# Nanobody substitutions against the protease Prp

The target is Prp, a ribosomal processing cysteine protease from Bacillota.

Target sequence: MTRSKFFIRQGILVGFELRGHSGFGCFGRDIVCAAVSSAALMTANTITEIMGVPADIQEREGFLRVILTDSQANRCRDVLEGFRLHLAEMQKQYPHNIKVIYGGVTNA

Starting nanobody, numbered sequentially along the chain: QVQLQESGGGLVQPGGSLRLSCAASGRISGRYSMSWFRQAPGKEREFVAVARWSDGSTFYADSVQGRFTVSRDDAKNTVYLQMNSLKPEDTAVYYCAILERRGFVGYYTYWGQGTQVTVSA

Predicted structure:
Amino acid sequence: MTRSKFFIRQGILVGFELRGHSGFGCFGRDIVCAAVSSAALMTANTITEIMGVPADIQEREGFLRVILTDSQANRCRDVLEGFRLHLAEMQKQYPHNIKVIYGGVTNA
Amino acid sequence: QVQLQESGGGLVQPGGSLRLSCAASGRISGRYSMSWFRQAPGKEREFVAVARWSDGSTFYADSVQGRFTVSRDDAKNTVYLQMNSLKPEDTAVYYCAILERRGFVGYYTYWGQGTQVTVSA
């Protein structure tokens, strides 16, 4: 199961975190894990490489976390909401493969 | 370990030009992109330009497009920012940064100390 958490501060999306139990790299035929990972990487790299936003990123096997300041989050609103919506719709179709939750930023 | 040192800042009149340099020292790979940011008083640091390692492309913030040019000298491990048609709103401390891809995601790992650019009559 792929676990995602979207960080909300004062009603605004400010980032996200992804975790996978078998590792973020997804083995075998886990199509849902692969789709989530691909969308997350595209989202993160759009933020850093296309929009030039120096987000706070932690990346390791089975884990990705992206945290933005309030100003950065406001600038990145469209791409973050697009990613959130994408995963929320995937959870409806694959409720046993992905979990989407919302909350505040926690220290890692 | 990478260290970045900016230079070339100064005082210039509106419409003038400056060329900033950022020399990188330490271990350099072809997986680094070199970027310019700036921070005006009371504002957050903002992106200005990048010279990408992957395909050699450049990219500019809308506010500087057509006026600023970023380039690299790989022999000197140095990135340049040619700033033309300078305006008072370009007044800021300019920072060099390394965009590094250590895995699948690019992120900014090293920052320079900054160089002041002041545009005033």

All structures and outcomes here are computed predictions, not laboratory measurements.

## 1. F104H + G106S

Predicted binding is improved by F104H + G106S, and this CDR3 variant becomes the working design. His104 does what phenylalanine did, packing against the target's Leu41 and making backbone hydrogen bonds to Asn45 and Glu59. Ser106 keeps glycine's backbone bonds to target Asn45 and Thr48, and its small polar side chain now touches and hydrogen-bonds to Glu49.

That bond may explain the gain, though neither substitution is tested alone. Other contacts also shift, with binder Glu44 gaining a salt bridge to target Arg75 and binder Phe59 reaching Ile50.

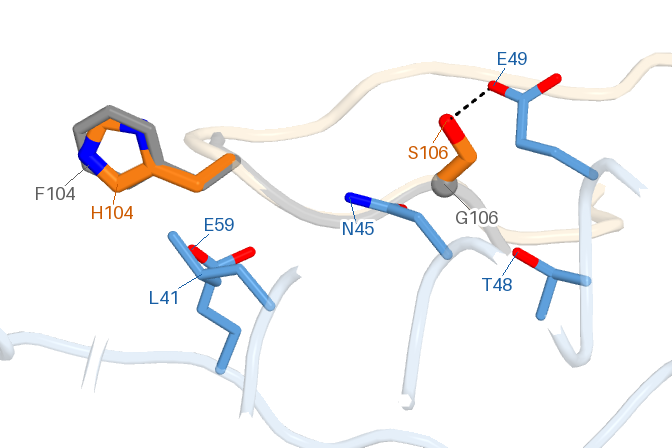
F104H + G106S with target Leu41, Asn45, Thr48, Glu49 and Glu59, showing old side chains in gray, new ones in orange and target residues in blue. Each close-up shows one of several predicted models, with close polar atoms joined by dashes; the discussion ignores those that don't recur across predictions.

## 2. V105H + Y108L

V105H + Y108L is predicted to bind far worse and is set aside. In the working design, CDR3 Val105 lies against target Ile57 and Glu59. Tyr108 hydrogen-bonds to the target's Thr48 backbone and covers Gly52, Val53 and Pro54. The variant has no reliable pose. Histidine may be too bulky or polar for valine's place, and leucine lacks tyrosine's ring and hydroxyl.

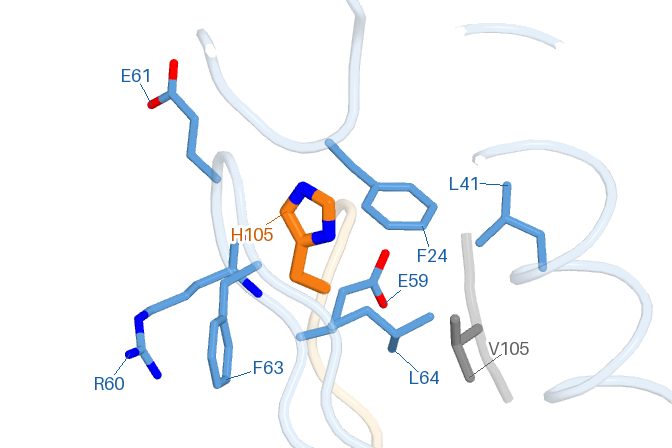
V105H overlaid on the working design's pose, near target Leu41, Glu59 and Leu64.

## 3. R52K + Y108L

With R52K + Y108L, predicted binding is sharply reduced. CDR2 Arg52 normally forms a salt bridge with target Glu49 and a hydrogen bond to its backbone. Lysine preserves the charge, yet the complex cannot be modelled with confidence. The recurrence of Y108L casts suspicion on the loss of tyrosine without clearing lysine.

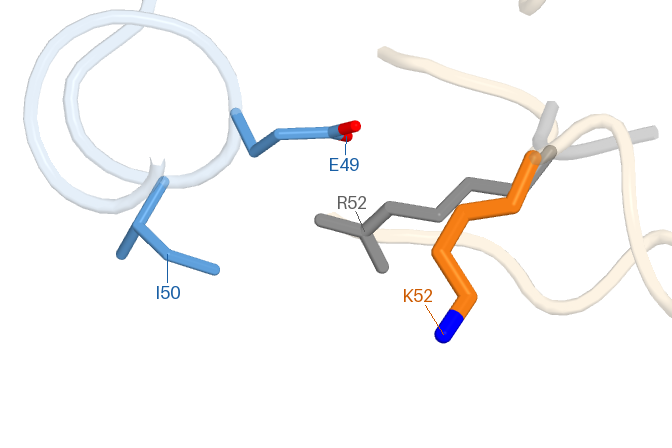
R52K overlaid on the working design's pose, beside target Glu49 and Ile50.

## 4. L99W + S106I

L99W + S106I is predicted to diminish binding greatly. CDR3 residues Leu99 and Ser106 both rest against target Glu49, and no dependable pose emerges once they are replaced. Both new side chains are larger and could crowd this helical surface. Isoleucine also cannot supply serine's side-chain hydrogen bond.

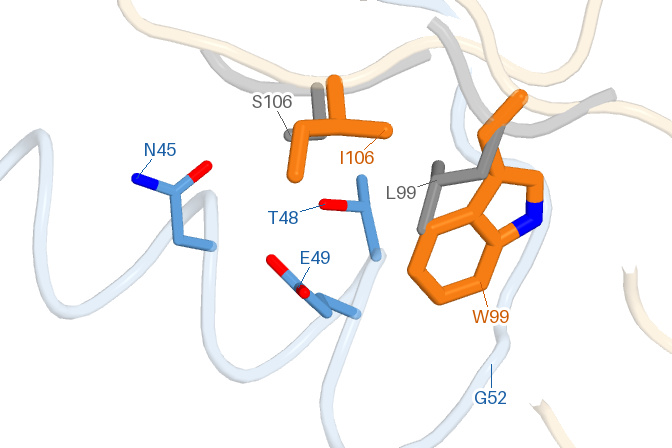
L99W + S106I with target Asn45, Thr48, Glu49 and Gly52.

## 5. G103A

The CDR3 substitution G103A is predicted to bind much worse. Alanine, like glycine, only grazes target Glu59. Elsewhere, binder Tyr108 loses its packing against Thr48 and Gly52, and binder Glu44 loses its bridge to Arg75. The added methyl may shift the loop while offering nothing in return, but the local contacts do not explain so large a drop.

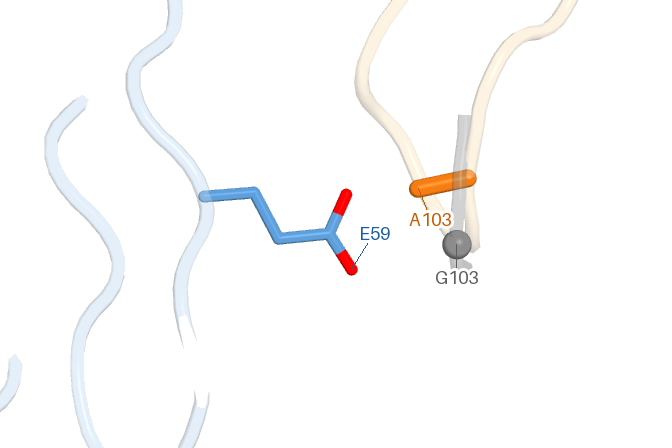
G103A beside target Glu59.

## 6. G103L + S106E

Predicted binding falls steeply with G103L + S106E, which yields no trustworthy pose. Leucine adds hydrophobic bulk where glycine skimmed the target's acidic Glu59. Glutamate replaces the serine that bonded to target Glu49, so repulsion between like charges is a plausible contributor.

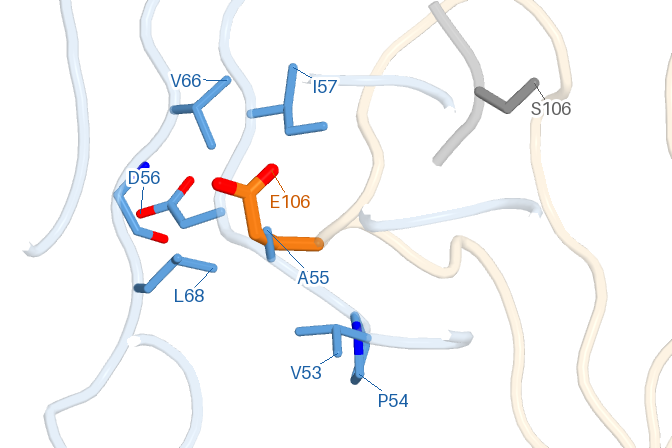
S106E overlaid on the working design's pose, with target residues including Val53, Pro54, Asp56 and Ile57.

## 7. H104Y + S106H

H104Y + S106H greatly reduces predicted binding. The original residues both make backbone hydrogen bonds to target Asn45, with His104 also packing on Leu41. The variant's placement is uncertain. Phenylalanine fitted at binder position 104 in the starting design, so an aromatic ring is acceptable there. Tyrosine's hydroxyl or the larger side chain at 106 may be the obstacle.

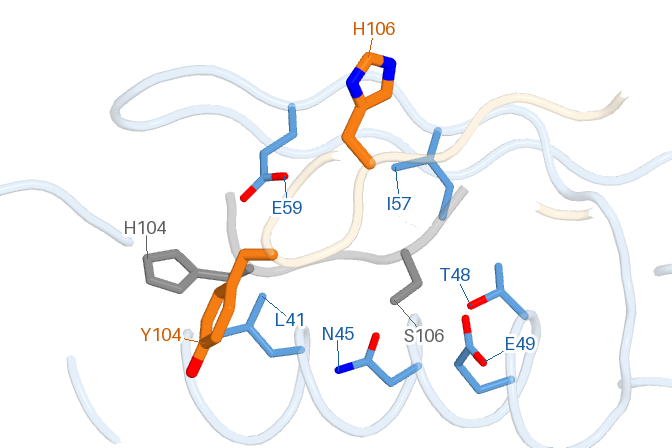
H104Y + S106H with target Leu41, Asn45, Glu49 and Glu59.

## 8. F59L

F59L is predicted to boost binding and joins the working design. This CDR2 position packs against target Ile50 both before and after the change, and the smaller, more flexible leucine may fit that aliphatic partner better. Framework Phe37 also regains a contact with target Pro54 that the starting design had. The bridge from binder Glu44 to target Arg75 disappears, suggesting that it is dispensable.

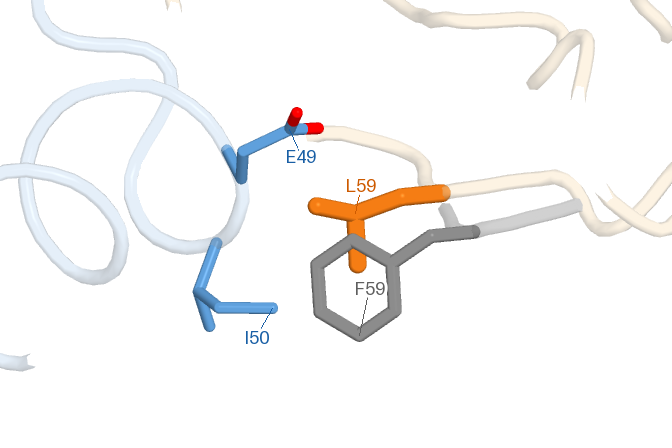
F59L beside target Glu49 and Ile50.

## 9. Y108P

Y108P is predicted to bind far worse than the new working design. Proline still touches target Pro54, but gives up tyrosine's hydrogen bond to the Thr48 backbone and its packing on Thr48, Gly52 and Val53. This single substitution suggests that the site needs a side chain long enough to span the helix end and adjoining loop. Proline may also distort CDR3.

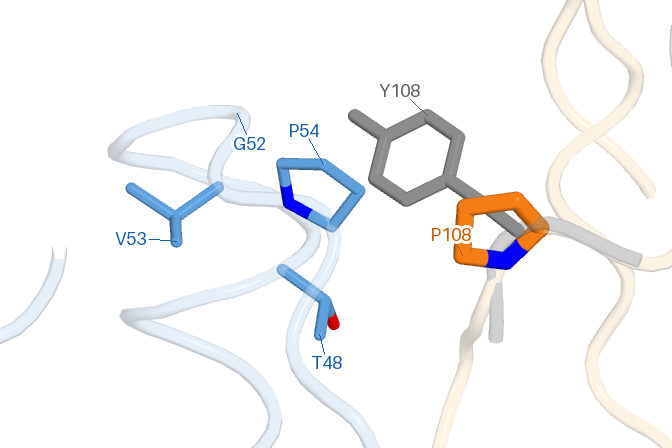
Y108P with target Thr48, Gly52, Val53 and Pro54.

## 10. R52L

Predicted binding is essentially unchanged by R52L, so the working design keeps arginine. Leucine only brushes target Glu49, forfeiting the salt bridge and the hydrogen bond to its backbone. Binder His104 gains a hydrogen bond to target Glu59, which may compensate, and other binder residues still engage Glu49. Arg52 therefore seems replaceable, which points further toward Y108L as the liability in variant 3.

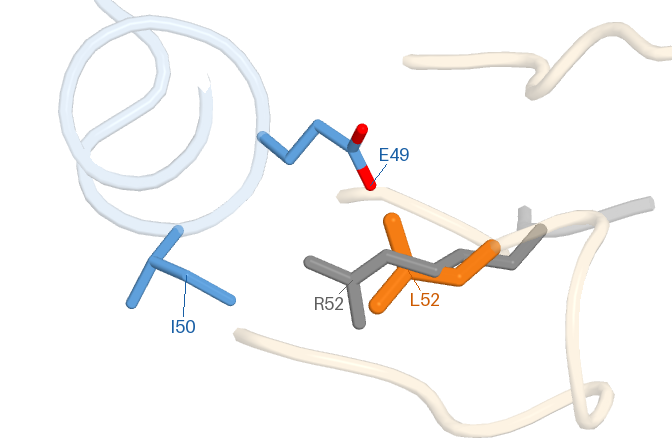
R52L beside target Glu49 and Ile50.

## 11. S106E

On its own, S106E is predicted to diminish binding severely, and the nanobody has no convincing placement. Serine's hydrogen bond to target Glu49 gives way to a longer, negatively charged side chain that probably repels or crowds the same residue. This substitution could be enough to account for variant 6.

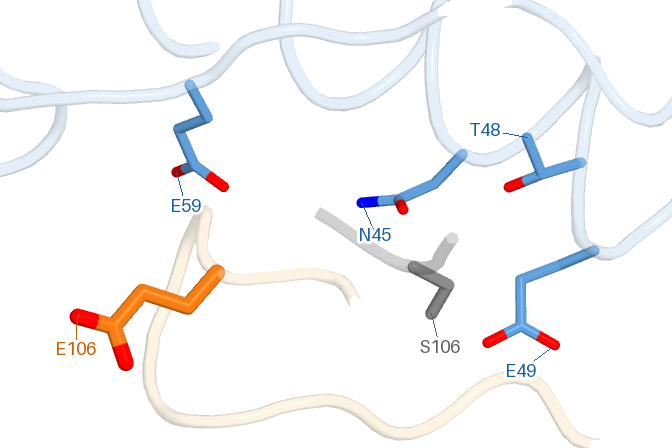
S106E overlaid on the working design's pose, with target Asn45, Thr48, Glu49 and Glu59.

## 12. G103K + H104L

G103K + H104L leaves predicted binding much reduced. Lysine could in principle complement target Glu59, which glycine hardly reaches, but no reliable pose supports such a pairing. Leucine removes the flat ring that histidine, and phenylalanine before it, laid against target Leu41. That loss may matter, although the two effects cannot be separated.

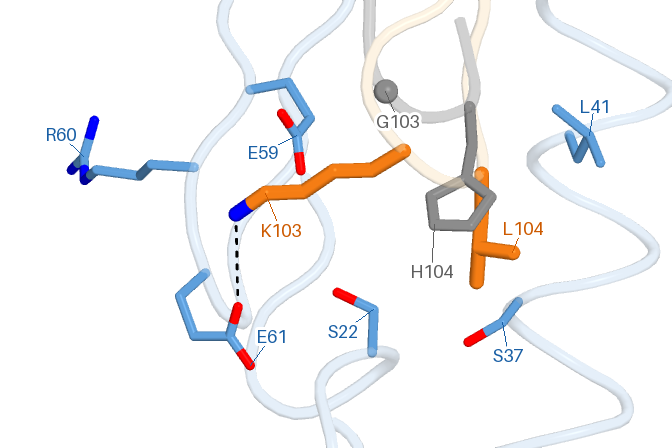
G103K + H104L with target Leu41, Glu59, Arg60 and Glu61.

## 13. Y107N

Y107N is predicted to bind substantially worse. In the working design, CDR3 Tyr107 packs on target Ile57 and hydrogen-bonds to both the backbone and side chain of Glu59. With asparagine the pose is unresolved. Although it can form hydrogen bonds, it is probably too short to reach this strand and cover Ile57.

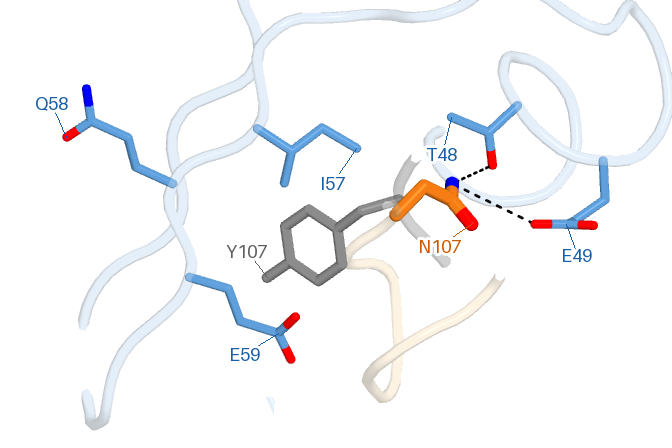
Y107N with target Ile57, Gln58 and Glu59.

## 14. L59P + S106R

Predicted binding drops heavily with L59P + S106R. Pro59 loses leucine's contact with target Ile50 and may strain the binder's backbone. Arg106 retains the backbone bonds to target Asn45 and Thr48 and forms a salt bridge with Glu49, while binder Arg101 loses its own bridge to that residue. The arginines may compete, so the new charge pair is not necessarily a net gain. Either substitution could cause the decline.

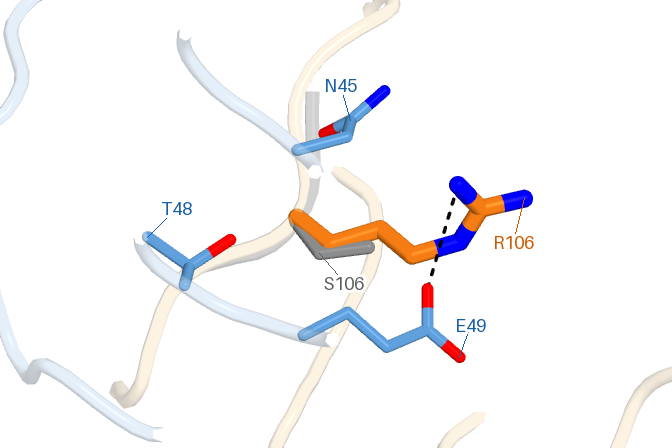
S106R with target Asn45, Thr48 and Glu49.

## 15. Y107L + Y108P

Y107L + Y108P is predicted to weaken binding drastically, and no credible pose remains. The substitutions remove the tyrosine hydrogen bonds to target Glu59 and Thr48, along with the rings that cover Ile57 and the Gly52 to Pro54 loop. Y108P is already damaging alone, so little can be concluded about Leu107.

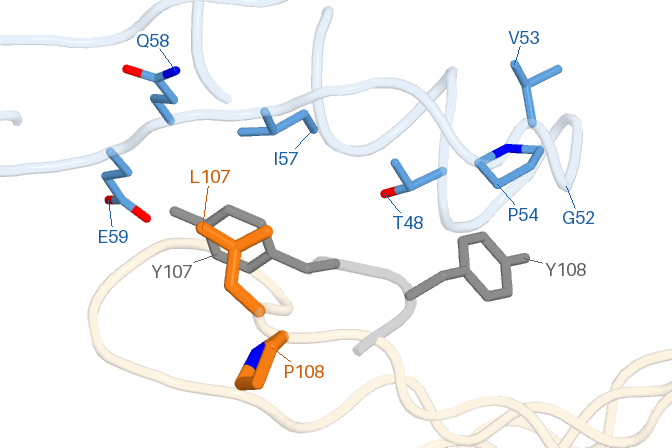
Y107L + Y108P overlaid on the working design's pose, with target Thr48, Pro54, Ile57 and Glu59.

## 16. Y108F

Y108F is predicted to bind far worse, with no well-supported pose. Phenylalanine keeps the ring and lacks only the hydroxyl. Tyrosine's hydrogen bond to the target's Thr48 backbone therefore seems central, perhaps because it holds the ring in place over Gly52, Val53 and Pro54.

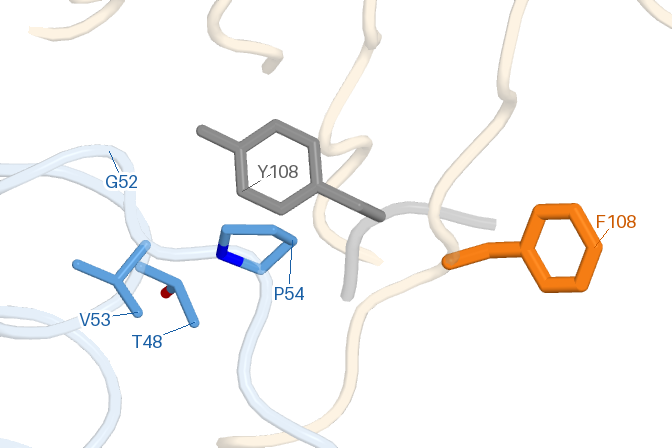
Y108F with target Thr48, Gly52, Val53 and Pro54.

## 17. S106H + Y108M

A large loss of predicted binding follows S106H + Y108M, and the binding geometry is uncertain. Histidine again adds bulk where serine meets target Glu49. Methionine offers hydrophobic surface but cannot reproduce tyrosine's bond to the target's Thr48 backbone, a shortcoming it shares with every replacement tried at 108.

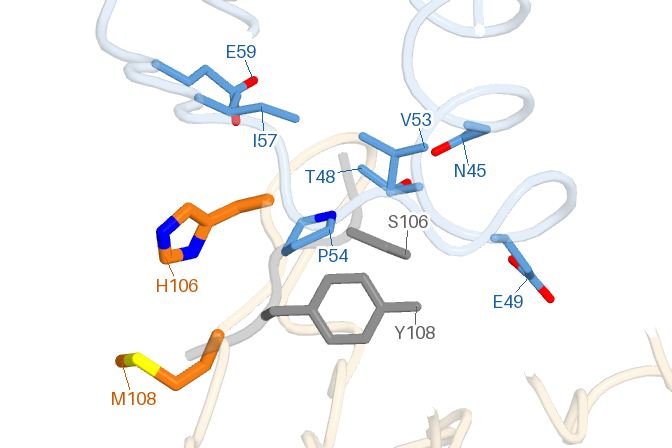
S106H + Y108M with target Asn45, Thr48, Glu49 and Pro54.

## 18. G103R + Y107R

G103R + Y107R is predicted to bind better and becomes the working design. Arg103 packs along target Glu59 and Arg60, where glycine made almost no contact. Arg107 gives up tyrosine's bonds to Glu59, but keeps the packing on Ile57 and hydrogen-bonds to its backbone. Binder Val105 also recovers contact with target Leu64.

Long side chains with polar tips appear to suit this strand. Their positive charge may help near Glu59, although neither is modelled in a salt bridge. Neither is tested alone, so the gain belongs to the pair.

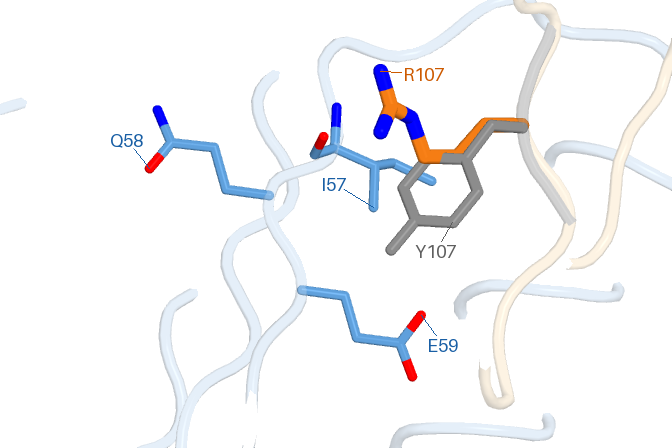
Y107R with target Ile57, Gln58 and Glu59.

## What the predictions favor for Prp

The best design overall is variant 18, carrying F59L + G103R + F104H + G106S + Y107R. It has a confidently modelled interface and is predicted to bind far better than the starting nanobody.

Final sequence: QVQLQESGGGLVQPGGSLRLSCAASGRISGRYSMSWFRQAPGKEREFVAVARWSDGSTLYADSVQGRFTVSRDDAKNTVYLQMNSLKPEDTAVYYCAILERRRHVSRYTYWGQGTQVTVSA

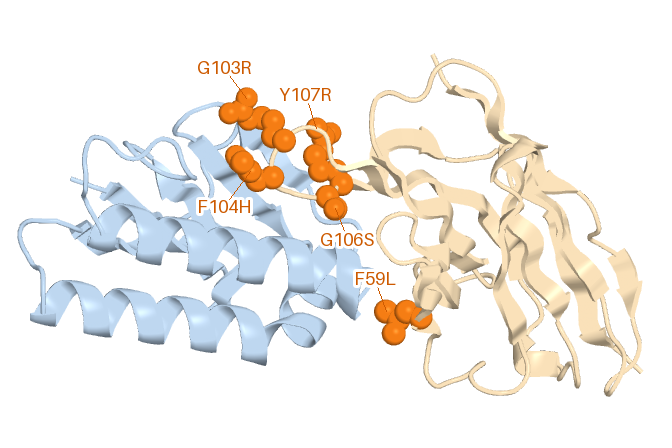
The final complex, with the target in pale blue, the binder in pale orange and side chains that differ from the start as orange spheres.

The predictions favor a CDR3 whose residues 104 to 106 make backbone hydrogen bonds to target Asn45, Thr48 and Glu59. Binder Tyr108 is the clearest side-chain requirement, bonding to the Thr48 backbone and covering the Gly52 to Pro54 loop, which framework Phe37, Phe47 and Trp111 also contact. A ring at binder position 104 suits target Leu41, while Val105 sits against Ala44, Ile57 and Leu64, though neither position is varied alone.

Around target Glu49, the favored arrangement is a small hydrogen-bonding serine at binder position 106, supported by Leu99 and Arg101, with Arg52 apparently optional. Leucine at binder position 59 suits target Ile50, and arginines at 103 and 107 together suit the strand from Ile57 to Arg60.

The changes to avoid in the binder are removal of the Tyr108 hydroxyl, glutamate at 106, a short side chain such as asparagine at 107, and alanine at 103. Other large residues at 106 and proline at 59 also look risky, although they appear only in paired substitutions.